Antibody Fv design against a Coriobacteriia nitroreductase domain-containing protein

The target is a nitroreductase domain-containing protein from Coriobacteriia, possibly a single domain of it: MKTNETIKTILARRSVRSFTDEPIAREDLEAIVACGPWAPSGMNRQEWTFTVVPDRKRIAVLAGVIGEVLGREGYDMYCPAAIVIVSHVKESPWGKQDDSCAMENMMLAATSLGIGSVWINQLEGICDNARIRAQLDAFGIPEDHEVHGLAALGYAADDLRVPVRKDVIRWVE

The starting Fv, with its heavy chain (HC) and light chain (LC) each numbered sequentially, is: VH: QVQLVQSGAEVKKPGSSVKVSCKASGGIDFNYYLSWVRQAPGQGLEWMGGIPALNGPANYAQKFQGRVTITADESTSTAYMELSSLRSEDTAVYYCARSHGLNRTRLAIWGQGTMVTVSS VL: DIQMTQSPSTLSASVGDRVTITCRASRDVFNVLAWYQQKPGKAPKLLIYLASKLQSGVPSRFSGSGSGTEFTLTISSLQPDDFATYYCQQGNRNYPRTFGGGTKVEIK

Computed backbone of the complex, before any changes:
Amino acid sequence: MKTNETIKTILARRSVRSFTDEPIAREDLEAIVACGPWAPSGMNRQEWTFTVVPDRKRIAVLAGVIGEVLGREGYDMYCPAAIVIVSHVKESPWGKQDDSCAMENMMLAATSLGIGSVWINQLEGICDNARIRAQLDAFGIPEDHEVHGLAALGYAADDLRVPVRKDVIRWVE
Amino acid sequence: QVQLVQSGAEVKKPGSSVKVSCKASGGIDFNYYLSWVRQAPGQGLEWMGGIPALNGPANYAQKFQGRVTITADESTSTAYMELSSLRSEDTAVYYCARSHGLNRTRLAIWGQGTMVTVSS
Amino acid sequence: DIQMTQSPSTLSASVGDRVTITCRASRDVFNVLAWYQQKPGKAPKLLIYLASKLQSGVPSRFSGSGSGTEFTLTISSLQPDDFATYYCQQGNRNYPRTFGGGTKVEIK
């Protein structure tokens, strides 16, 4: 199979759910988040905002509130070094599609820098819970935004399993 | 599962260079870091440098900076360590070792070692 | 570079003894520390990674602890197979990897 730096990065990306205690350098977080807005968006509307939370203590507080709202004792979002929250104007016809492209861009950028990532979906559908909304507001996320996902970032603590891929590619000859 | 097989023992004169190879077996995975570690007779382990499989460059210990070159050939699954300007103090067993994932401390797979003897 | 200081350099012990080896880093290495066992003529064998995680296939009598600059490898009940030299190794991303000087565990 033909490869280059980009193709290898795409094939190397894994969902990482266990992280070391190491912080991520500010320069690396800046590079990762800068990639998000370069994703395509519906009609190029770019109705998103990217919020970086590099503080483990603030991440733990958010995870605790999510856990309480969802009834998940001990929920910790895998204790990442940082998160990037992708928020989007409510009622956007392309919100999930746009944010998914932005998320994949950032996860690939992280992989290329040796940084692990995983999509955290637990905010989907609960952004207007009073306790959750208070957390999002404290981060400065616009009141008229909702969250479809966030990236948890850190250095992998454990081996990355090579996933089995289903045979889903068809050629029309 | 993954095995690292190194090139054979070498005898070199002072001032020359040596290039040790390390061939990996196993499936395709770009999530590893390959290190070179040496051990002089009766001495401890000394990390020389390494190279990530994904998006170089190689990294080197300060002691070896300027004398060591680490490269990889993905088409043959082979890495190389070249040490130049050899001295008698460079007589050692040279190991390649591989970490799984991006964990910098998990050198779980080691080559058999290559003895390099530097003598006149 | 980060200097790794192991102590003791040599220790004598009997089968069944609890053995403790320490490793000190000259700078913070977080939890990014590994322990290796090496027998004469053989490549090192990974025992512990990330200070406290046991490598697959390593007996549970081996354990690791510590963070930051102080780390400990413990063998809870020494076995005949455990007479070897032990090395710590740090992997702080901002510095070249370095090994400790080694601790030789000898039969008493």
């Amino acid at each position: 199979m033909k490869t280059n730096e980009t193709i290898k990065t795409i094939l190397a990306r894994r969902s990482v759910r266990s992280f070391t205690d190491e912080p991520i350098a500010r320069e690396d977080l800046e590079a990762i988040v800068a990639c998000g807005p370069w994703a395509p968006s519906g009609m190029n509307r770019q109705e998103w905002t990217f919020t970086v939370v590099p503080d483990r203590k603030r991440i733990a507080v958010l995870a605790g509130v999510i856990g309480e709202v969802l009834g998940r004792e001990g929920y910790d979002m895998y204790c990442p070094a940082a998160i990037v929250i992708v928020s989007h104007v409510k009622e956007s016809p392309w919100g999930k599609q746009d944010d998914s492209c932005a998320m994949e861009n950032m996860m690939l950028a992280a992989t290329s820098l040796g940084i692990g990532s995983v999509w955290i979906n637990q905010l989907e559908g609960i952004c207007d819970n009073a306790r959750i909304r208070a957390q999002l507001d404290a981060f400065g996320i616009p009141e008229d935004h909702e969250v479809h996902g966030l990236a948890a970032l850190g250095y992998a603590a454990d081996d990355l399993r090579v996933p089995v891929r289903k045979d889903v590619i068809r050629w029309v000859e | 599962q993954v095995q690292l097989v190194q090139s054979g023992a070498e005898v070199k004169k002072p001032g020359s260079s040596v290039k040790v190879s390390c061939k990996a077996s196993g499936g395709i995975d770009f999530n590893y870091y390959l290190s070179w570690v040496r051990q002089a007779p009766g001495q401890g382990l000394e990390w020389m440098g390494g190279i990530p499989a994904l998006n170089g460059p190689a990294n080197y210990a300060q002691k070896f900076q300027g004398r060591v070159t680490i490269t990889a050939d993905e088409s043959t699954s082979t890495a190389y360590m070249e040490l130049s300007s050899l001295r008698s103090e460079d007589t050692a067993v040279y190991y390649c070792a591989r970490s799984h994932g991006l964990n910098r401390t998990r050198l779980a797979i080691w080559g058999q070692g290559t003895m390099v003897t530097v003598s006149s | 570079d980060i200097q790794m200081t192991q102590s003791p350099s040599t220790l004598s012990a009997s089968v069944g003894d609890r053995v403790t080896i320490t490793c000190r880093a000259s700078r913070d290495v977080f939890n990014v520390l590994a322990w290796y066992q090496q027998k004469p003529g053989k490549a090192p064998k990974l025992l512990i990674y990330l200070a406290s995680k046991l490598q697959s296939g390593v007996p549970s009598r081996f354990s690791g602890s510590g963070s930051g600059t102080e780390f400990t490898l413990t063998i809870s009940s020494l076995q005949p197979d455990d007479f070897a030299t032990y090395y710590c190794q740090q992997g702080n991303r901002n510095y070249p990897r370095t090994f400790g000087g080694g601790t030789k565990v000898e039969i008493k």

All structures and outcomes here come from computed predictions, not from measurements.

The first variant changes HC histidine 100 to tyrosine in CDR-H3 and is expected to bind about as well as the starting design, which remains the baseline. Both rings rest against target Asp159. The tyrosine also reaches target Leu160, but HC Asn31 loses touch with that residue, so one contact may simply replace another.

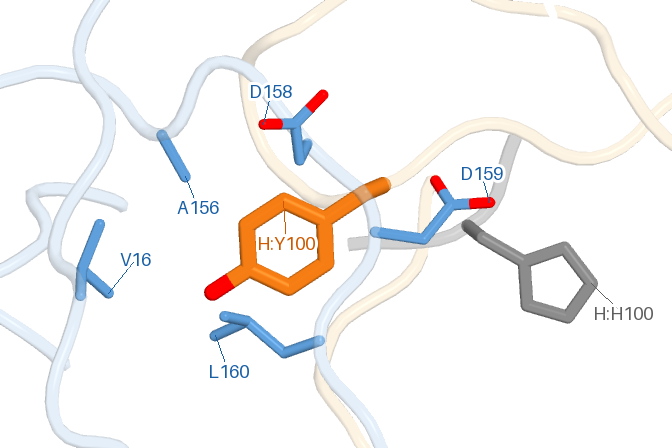
HC histidine 100 to tyrosine near target Asp159 and Leu160, with the old side chain gray, the new one orange and target residues blue. Here and below, any dashes link polar atoms that lie close in one sampled model; the text counts only contacts that most of the models share.

Combining HC histidine 100 to asparagine with LC phenylalanine 30 to tyrosine gives a predicted stronger binder, and both substitutions enter the baseline. HC Asn100 stays against target Asp159 and adds a backbone-to-backbone hydrogen bond with target Leu160. In CDR-L1, LC Tyr30 covers target Glu22 and Pro23 as the phenylalanine did. Either substitution, or both, could be responsible.

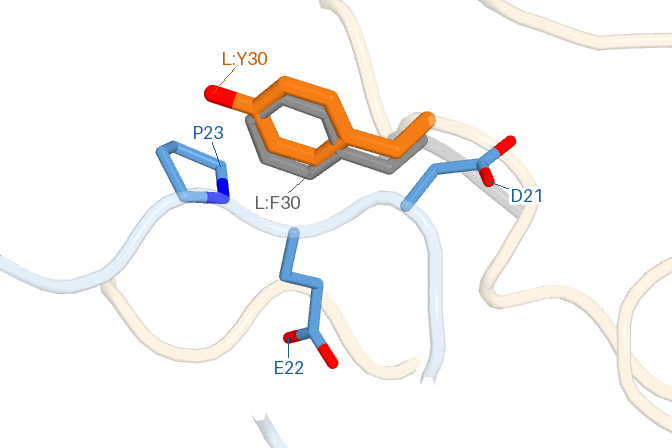
LC phenylalanine 30 to tyrosine beside target Asp21, Glu22 and Pro23.

With LC asparagine 92 to threonine in CDR-L3, the design is expected to be a much stronger binder and becomes the baseline. The asparagine has no stable contact, whereas the short, branched threonine sits against target Glu22. LC Tyr30 now reaches target Asp21, and HC Asn103 meets target Asp158 and hydrogen bonds to target Asp159, while CDR-H1 gives up some contacts. The benefit may therefore include a resettling of the wider interface.

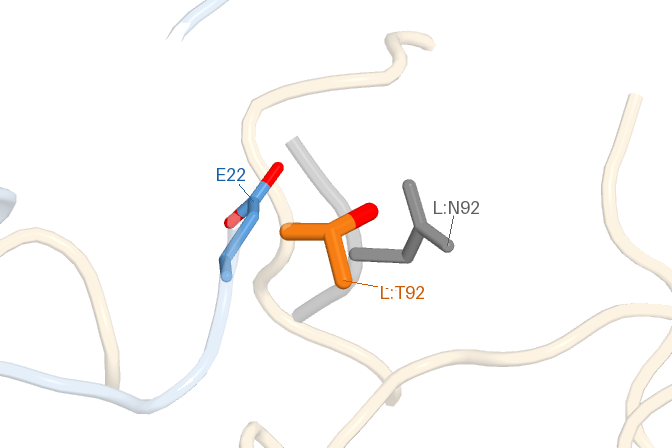
LC asparagine 92 to threonine next to target Glu22.

HC asparagine 103 to leucine in CDR-H3 is expected to make a much weaker binder. Leucine keeps the contact with target Ala156 but loses target Asp158 and cannot hydrogen bond to target Asp159. LC Arg93 also stops lying against target Glu22. A hydrocarbon side chain seems poorly suited to this acidic loop.

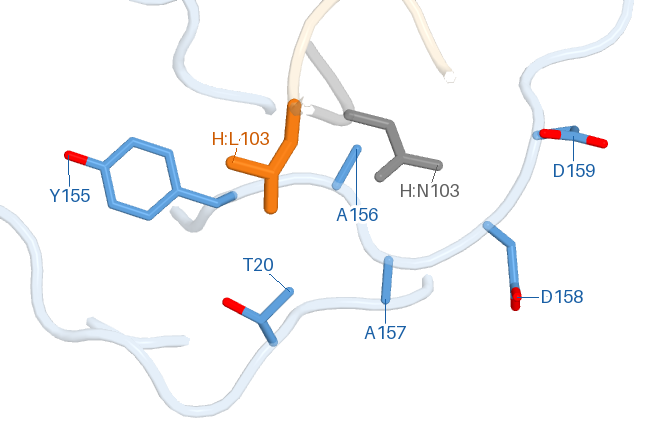
HC asparagine 103 to leucine along target Tyr155 to Asp159.

Predicted binding is essentially unchanged by HC threonine 105 to glycine, and the baseline stands. The threonine only grazes target Thr20 and Ala156, and glycine makes no lasting contact. HC Asn103 loses its hold on target Asp158 and Asp159, perhaps offset by new hydrogen bonds from LC Asn31 to target Asp21 and from LC Arg93 to the backbone of target Leu113.

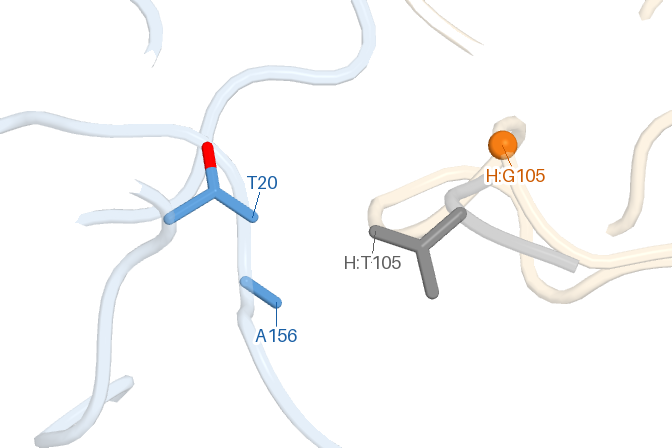
HC threonine 105 to glycine near target Thr20 and Ala156.

The next variant pairs LC valine 32 to aspartate in CDR-L1 with LC tyrosine 49 to asparagine in the framework, and is expected to be a weaker binder. Valine only brushes target Thr20 and Glu22, but aspartate places a negative charge near that glutamate. LC Asn49 loses the tyrosine's faint contact with target Asp158, and HC Asn103 releases target Asp158 and Asp159. Repulsion is a plausible cause, though neither substitution is tested alone.

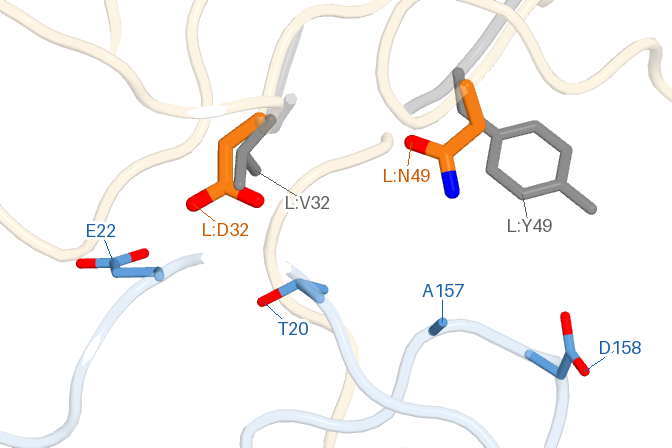
LC valine 32 to aspartate and LC tyrosine 49 to asparagine, with target Thr20, Glu22, Ala157 and Asp158.

A much weaker binder is predicted for LC tyrosine 30 to arginine. The tyrosine lies across target Asp21, Glu22 and Pro23, while the arginine variant cannot be placed reliably on the target. Despite the acids nearby, a flexible positive side chain appears to be no substitute for the ring.

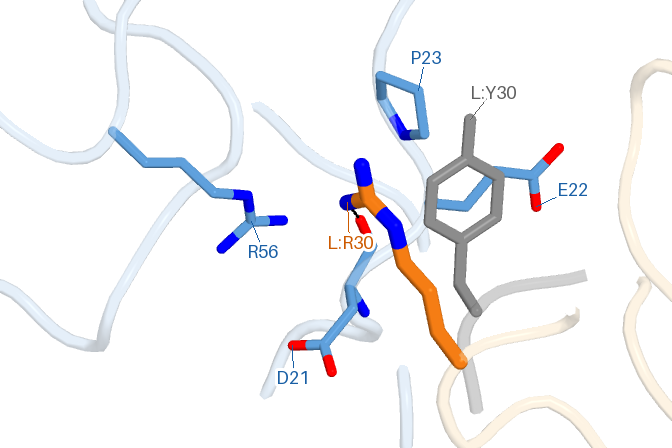
LC tyrosine 30 to arginine, with target Asp21, Glu22, Pro23 and Arg56.

HC alanine 53 to serine in CDR-H2 leaves expected binding about the same and is not kept. Alanine is at the fringe of target Glu5, and the serine hydroxyl finds no steady partner on the target.

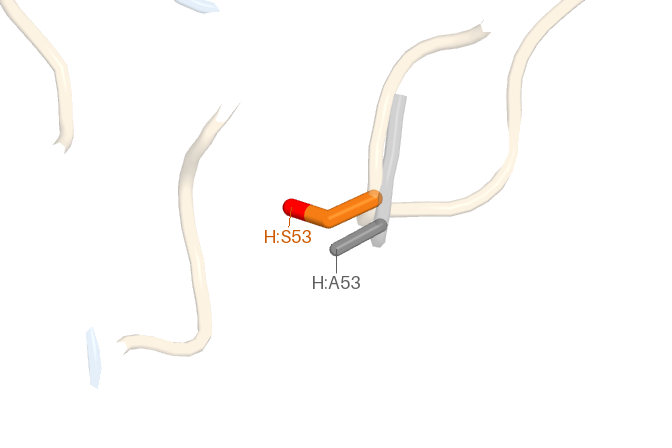
HC alanine 53 to serine, with no target residue close enough to draw.

Changing HC arginine 106 to lysine in CDR-H3 is expected to give a stronger binder, and this variant becomes the baseline. Both side chains form a salt bridge with target Asp159. Elsewhere, HC Phe30 gains contact with target Ala12 and HC Leu102 with target Arg14. The slimmer lysine may let these loops sit closer while preserving the charge pair.

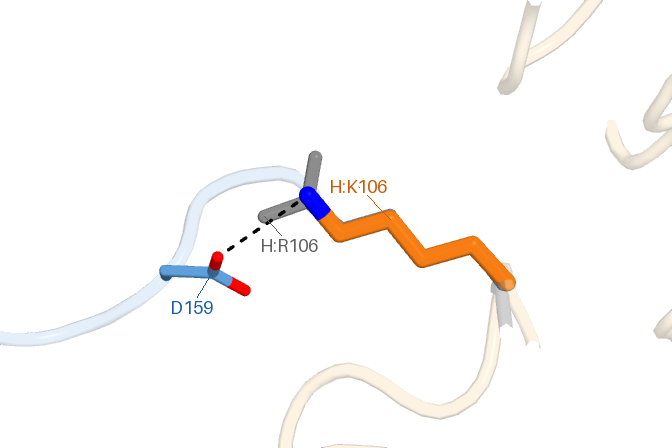
HC arginine 106 to lysine beside target Asp159.

HC asparagine 31 to arginine in CDR-H1 yields a predicted weaker binder. Arginine retains target Ala12 and extends to target Val162, and other residues gain hydrogen bonds. However, HC Leu102 leaves target Gly114 and Ile115, and HC Asn55 loses its backbone hydrogen bond with target Glu5. The longer side chain may shift the neighboring loops out of place.

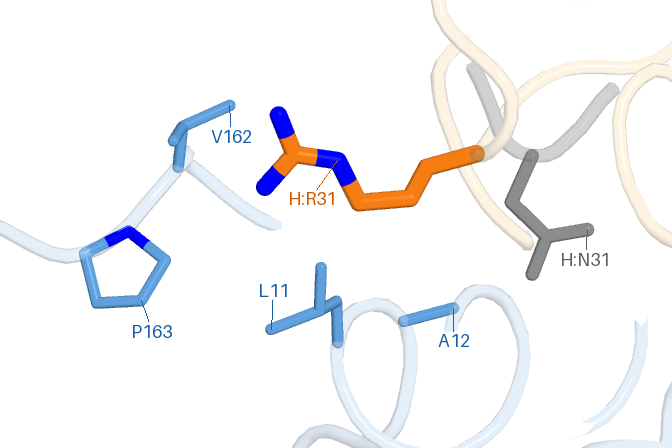
HC asparagine 31 to arginine near target Leu11, Ala12, Val162 and Pro163.

On the updated baseline, LC tyrosine 30 to arginine is again expected to be a much weaker binder. This time the model shows arginine touching only target Pro23, with no salt bridge to target Asp21 or Glu22. The adjacent LC Asn31 also loses its contact and hydrogen bond with target Asp21, suggesting that the ring helps seat CDR-L1.

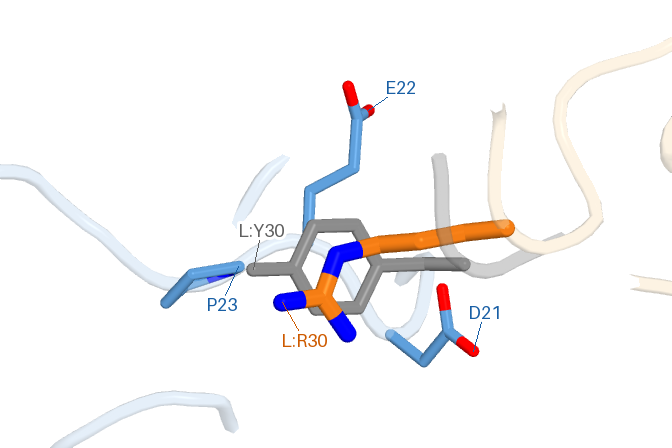
LC tyrosine 30 to arginine beside target Asp21, Glu22 and Pro23.

For HC phenylalanine 30 to tyrosine in CDR-H1, the prediction is an equally strong binder, so the baseline holds. Either ring lies on target Lys8 and Leu11 in a helix. Tyrosine drops the contact with target Ala12, apparently at little cost.

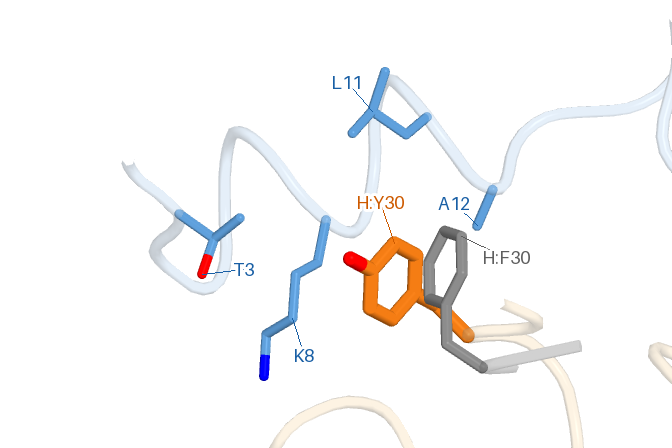
HC phenylalanine 30 to tyrosine, with target Thr3, Lys8, Leu11 and Ala12.

HC asparagine 103 to isoleucine is expected to be a far weaker binder. Isoleucine touches target Ala157, Asp158 and Asp159 but offers no hydrogen bond in place of the asparagine's. Next door, HC Leu102 loses target Ile115 and its backbone hydrogen bond with target Ala156, so the branched side chain may also disturb the loop.

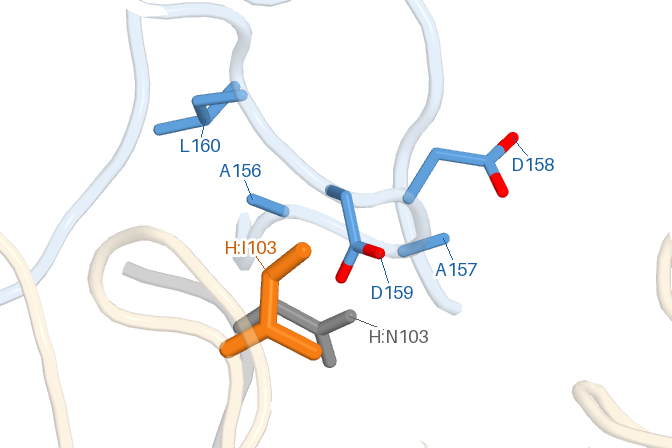
HC asparagine 103 to isoleucine along target Ala156 to Leu160.

Repeating HC asparagine 103 to leucine, now alongside HC Lys106, again gives a much weaker predicted binder. Leucine spans target Ala156 to Asp158, but the hydrogen bond to target Asp159 is gone, as are the contacts of HC Leu102 with target Arg14 and of LC Arg93 with target Glu22. New hydrogen bonds elsewhere do not appear to compensate.

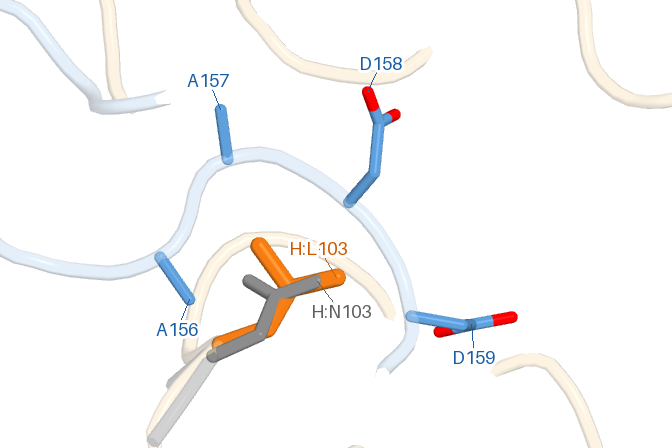
HC asparagine 103 to leucine along target Ala156 to Asp159.

With HC asparagine 103 to arginine, the expectation is a much weaker binder. Arginine covers target Ala156 to Asp158 and replaces the hydrogen bond to target Asp159 with a salt bridge, while HC Leu102 loses target Arg14. These contacts do not explain so large a drop. Taken with leucine and isoleucine, the result suggests that this position needs to be both compact and polar.

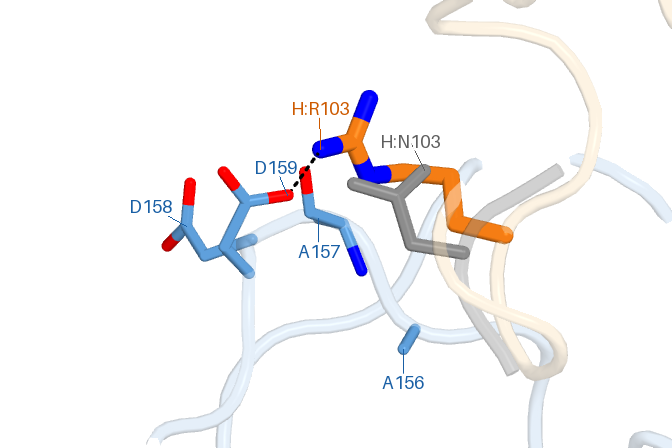
HC asparagine 103 to arginine along target Ala156 to Asp159.

A variant carrying HC phenylalanine 30 to tyrosine and LC tyrosine 30 to aspartate is expected to be a much weaker binder. No reliable bound arrangement emerges, so its contacts are unknown. Since the HC substitution is neutral alone, the likely cause is LC Asp30, which removes the ring and brings a negative charge toward target Asp21 and Glu22.

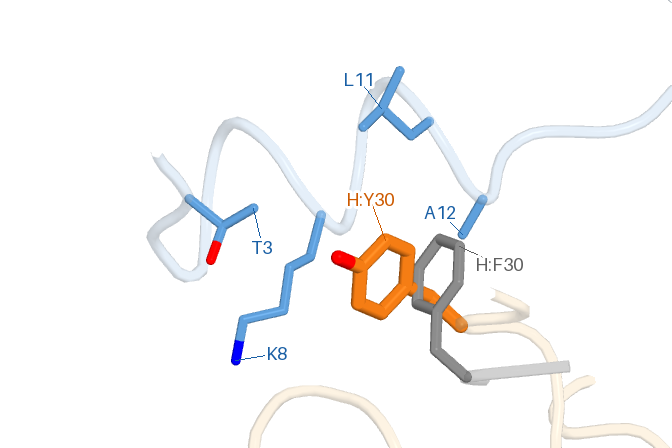
HC phenylalanine 30 to tyrosine near target Thr3, Lys8, Leu11 and Ala12.

The best design carries HC Asn100, HC Lys106, LC Tyr30 and LC Thr92. Its interface is modelled with confidence, and it is expected to be a much stronger binder than the starting Fv: VH: QVQLVQSGAEVKKPGSSVKVSCKASGGIDFNYYLSWVRQAPGQGLEWMGGIPALNGPANYAQKFQGRVTITADESTSTAYMELSSLRSEDTAVYYCARSNGLNRTKLAIWGQGTMVTVSS VL: DIQMTQSPSTLSASVGDRVTITCRASRDVYNVLAWYQQKPGKAPKLLIYLASKLQSGVPSRFSGSGSGTEFTLTISSLQPDDFATYYCQQGTRNYPRTFGGGTKVEIK

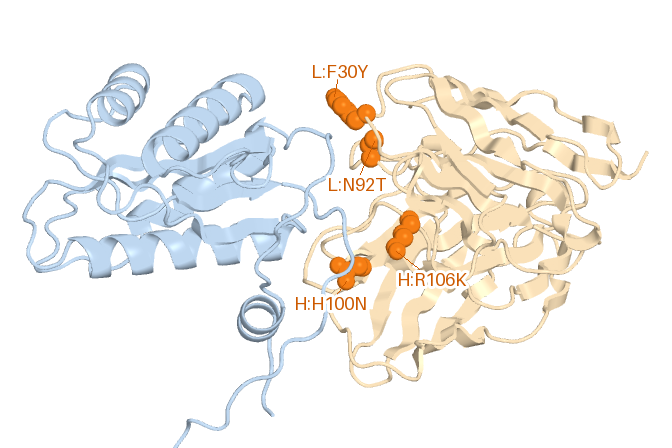
The final complex, with the target pale blue, the binder pale orange and side chains that differ from the start as orange spheres.

At the target's Asp21 to Pro23 loop, the predictions favor an aromatic ring at LC 30 and threonine at LC 92, supported by LC Asn31 and Arg93. At target Ala156 to Asp159, they favor a compact, polar asparagine at HC 103 and lysine at HC 106, with LC Lys53 pairing with target Asp158. HC Leu102 supplies a nonpolar side chain against target Arg14, Gly114, Ile115 and Leu160. The helix around target Lys8 accepts either phenylalanine or tyrosine at HC 30, joined by HC Leu54 and a salt bridge from HC Glu74.

The predictions disfavor hydrophobic or long replacements at HC 103, arginine at HC 31 or LC 30, and probably acidic side chains near target Glu22. Although both target loops are acidic, fit appears to matter more than added positive charge.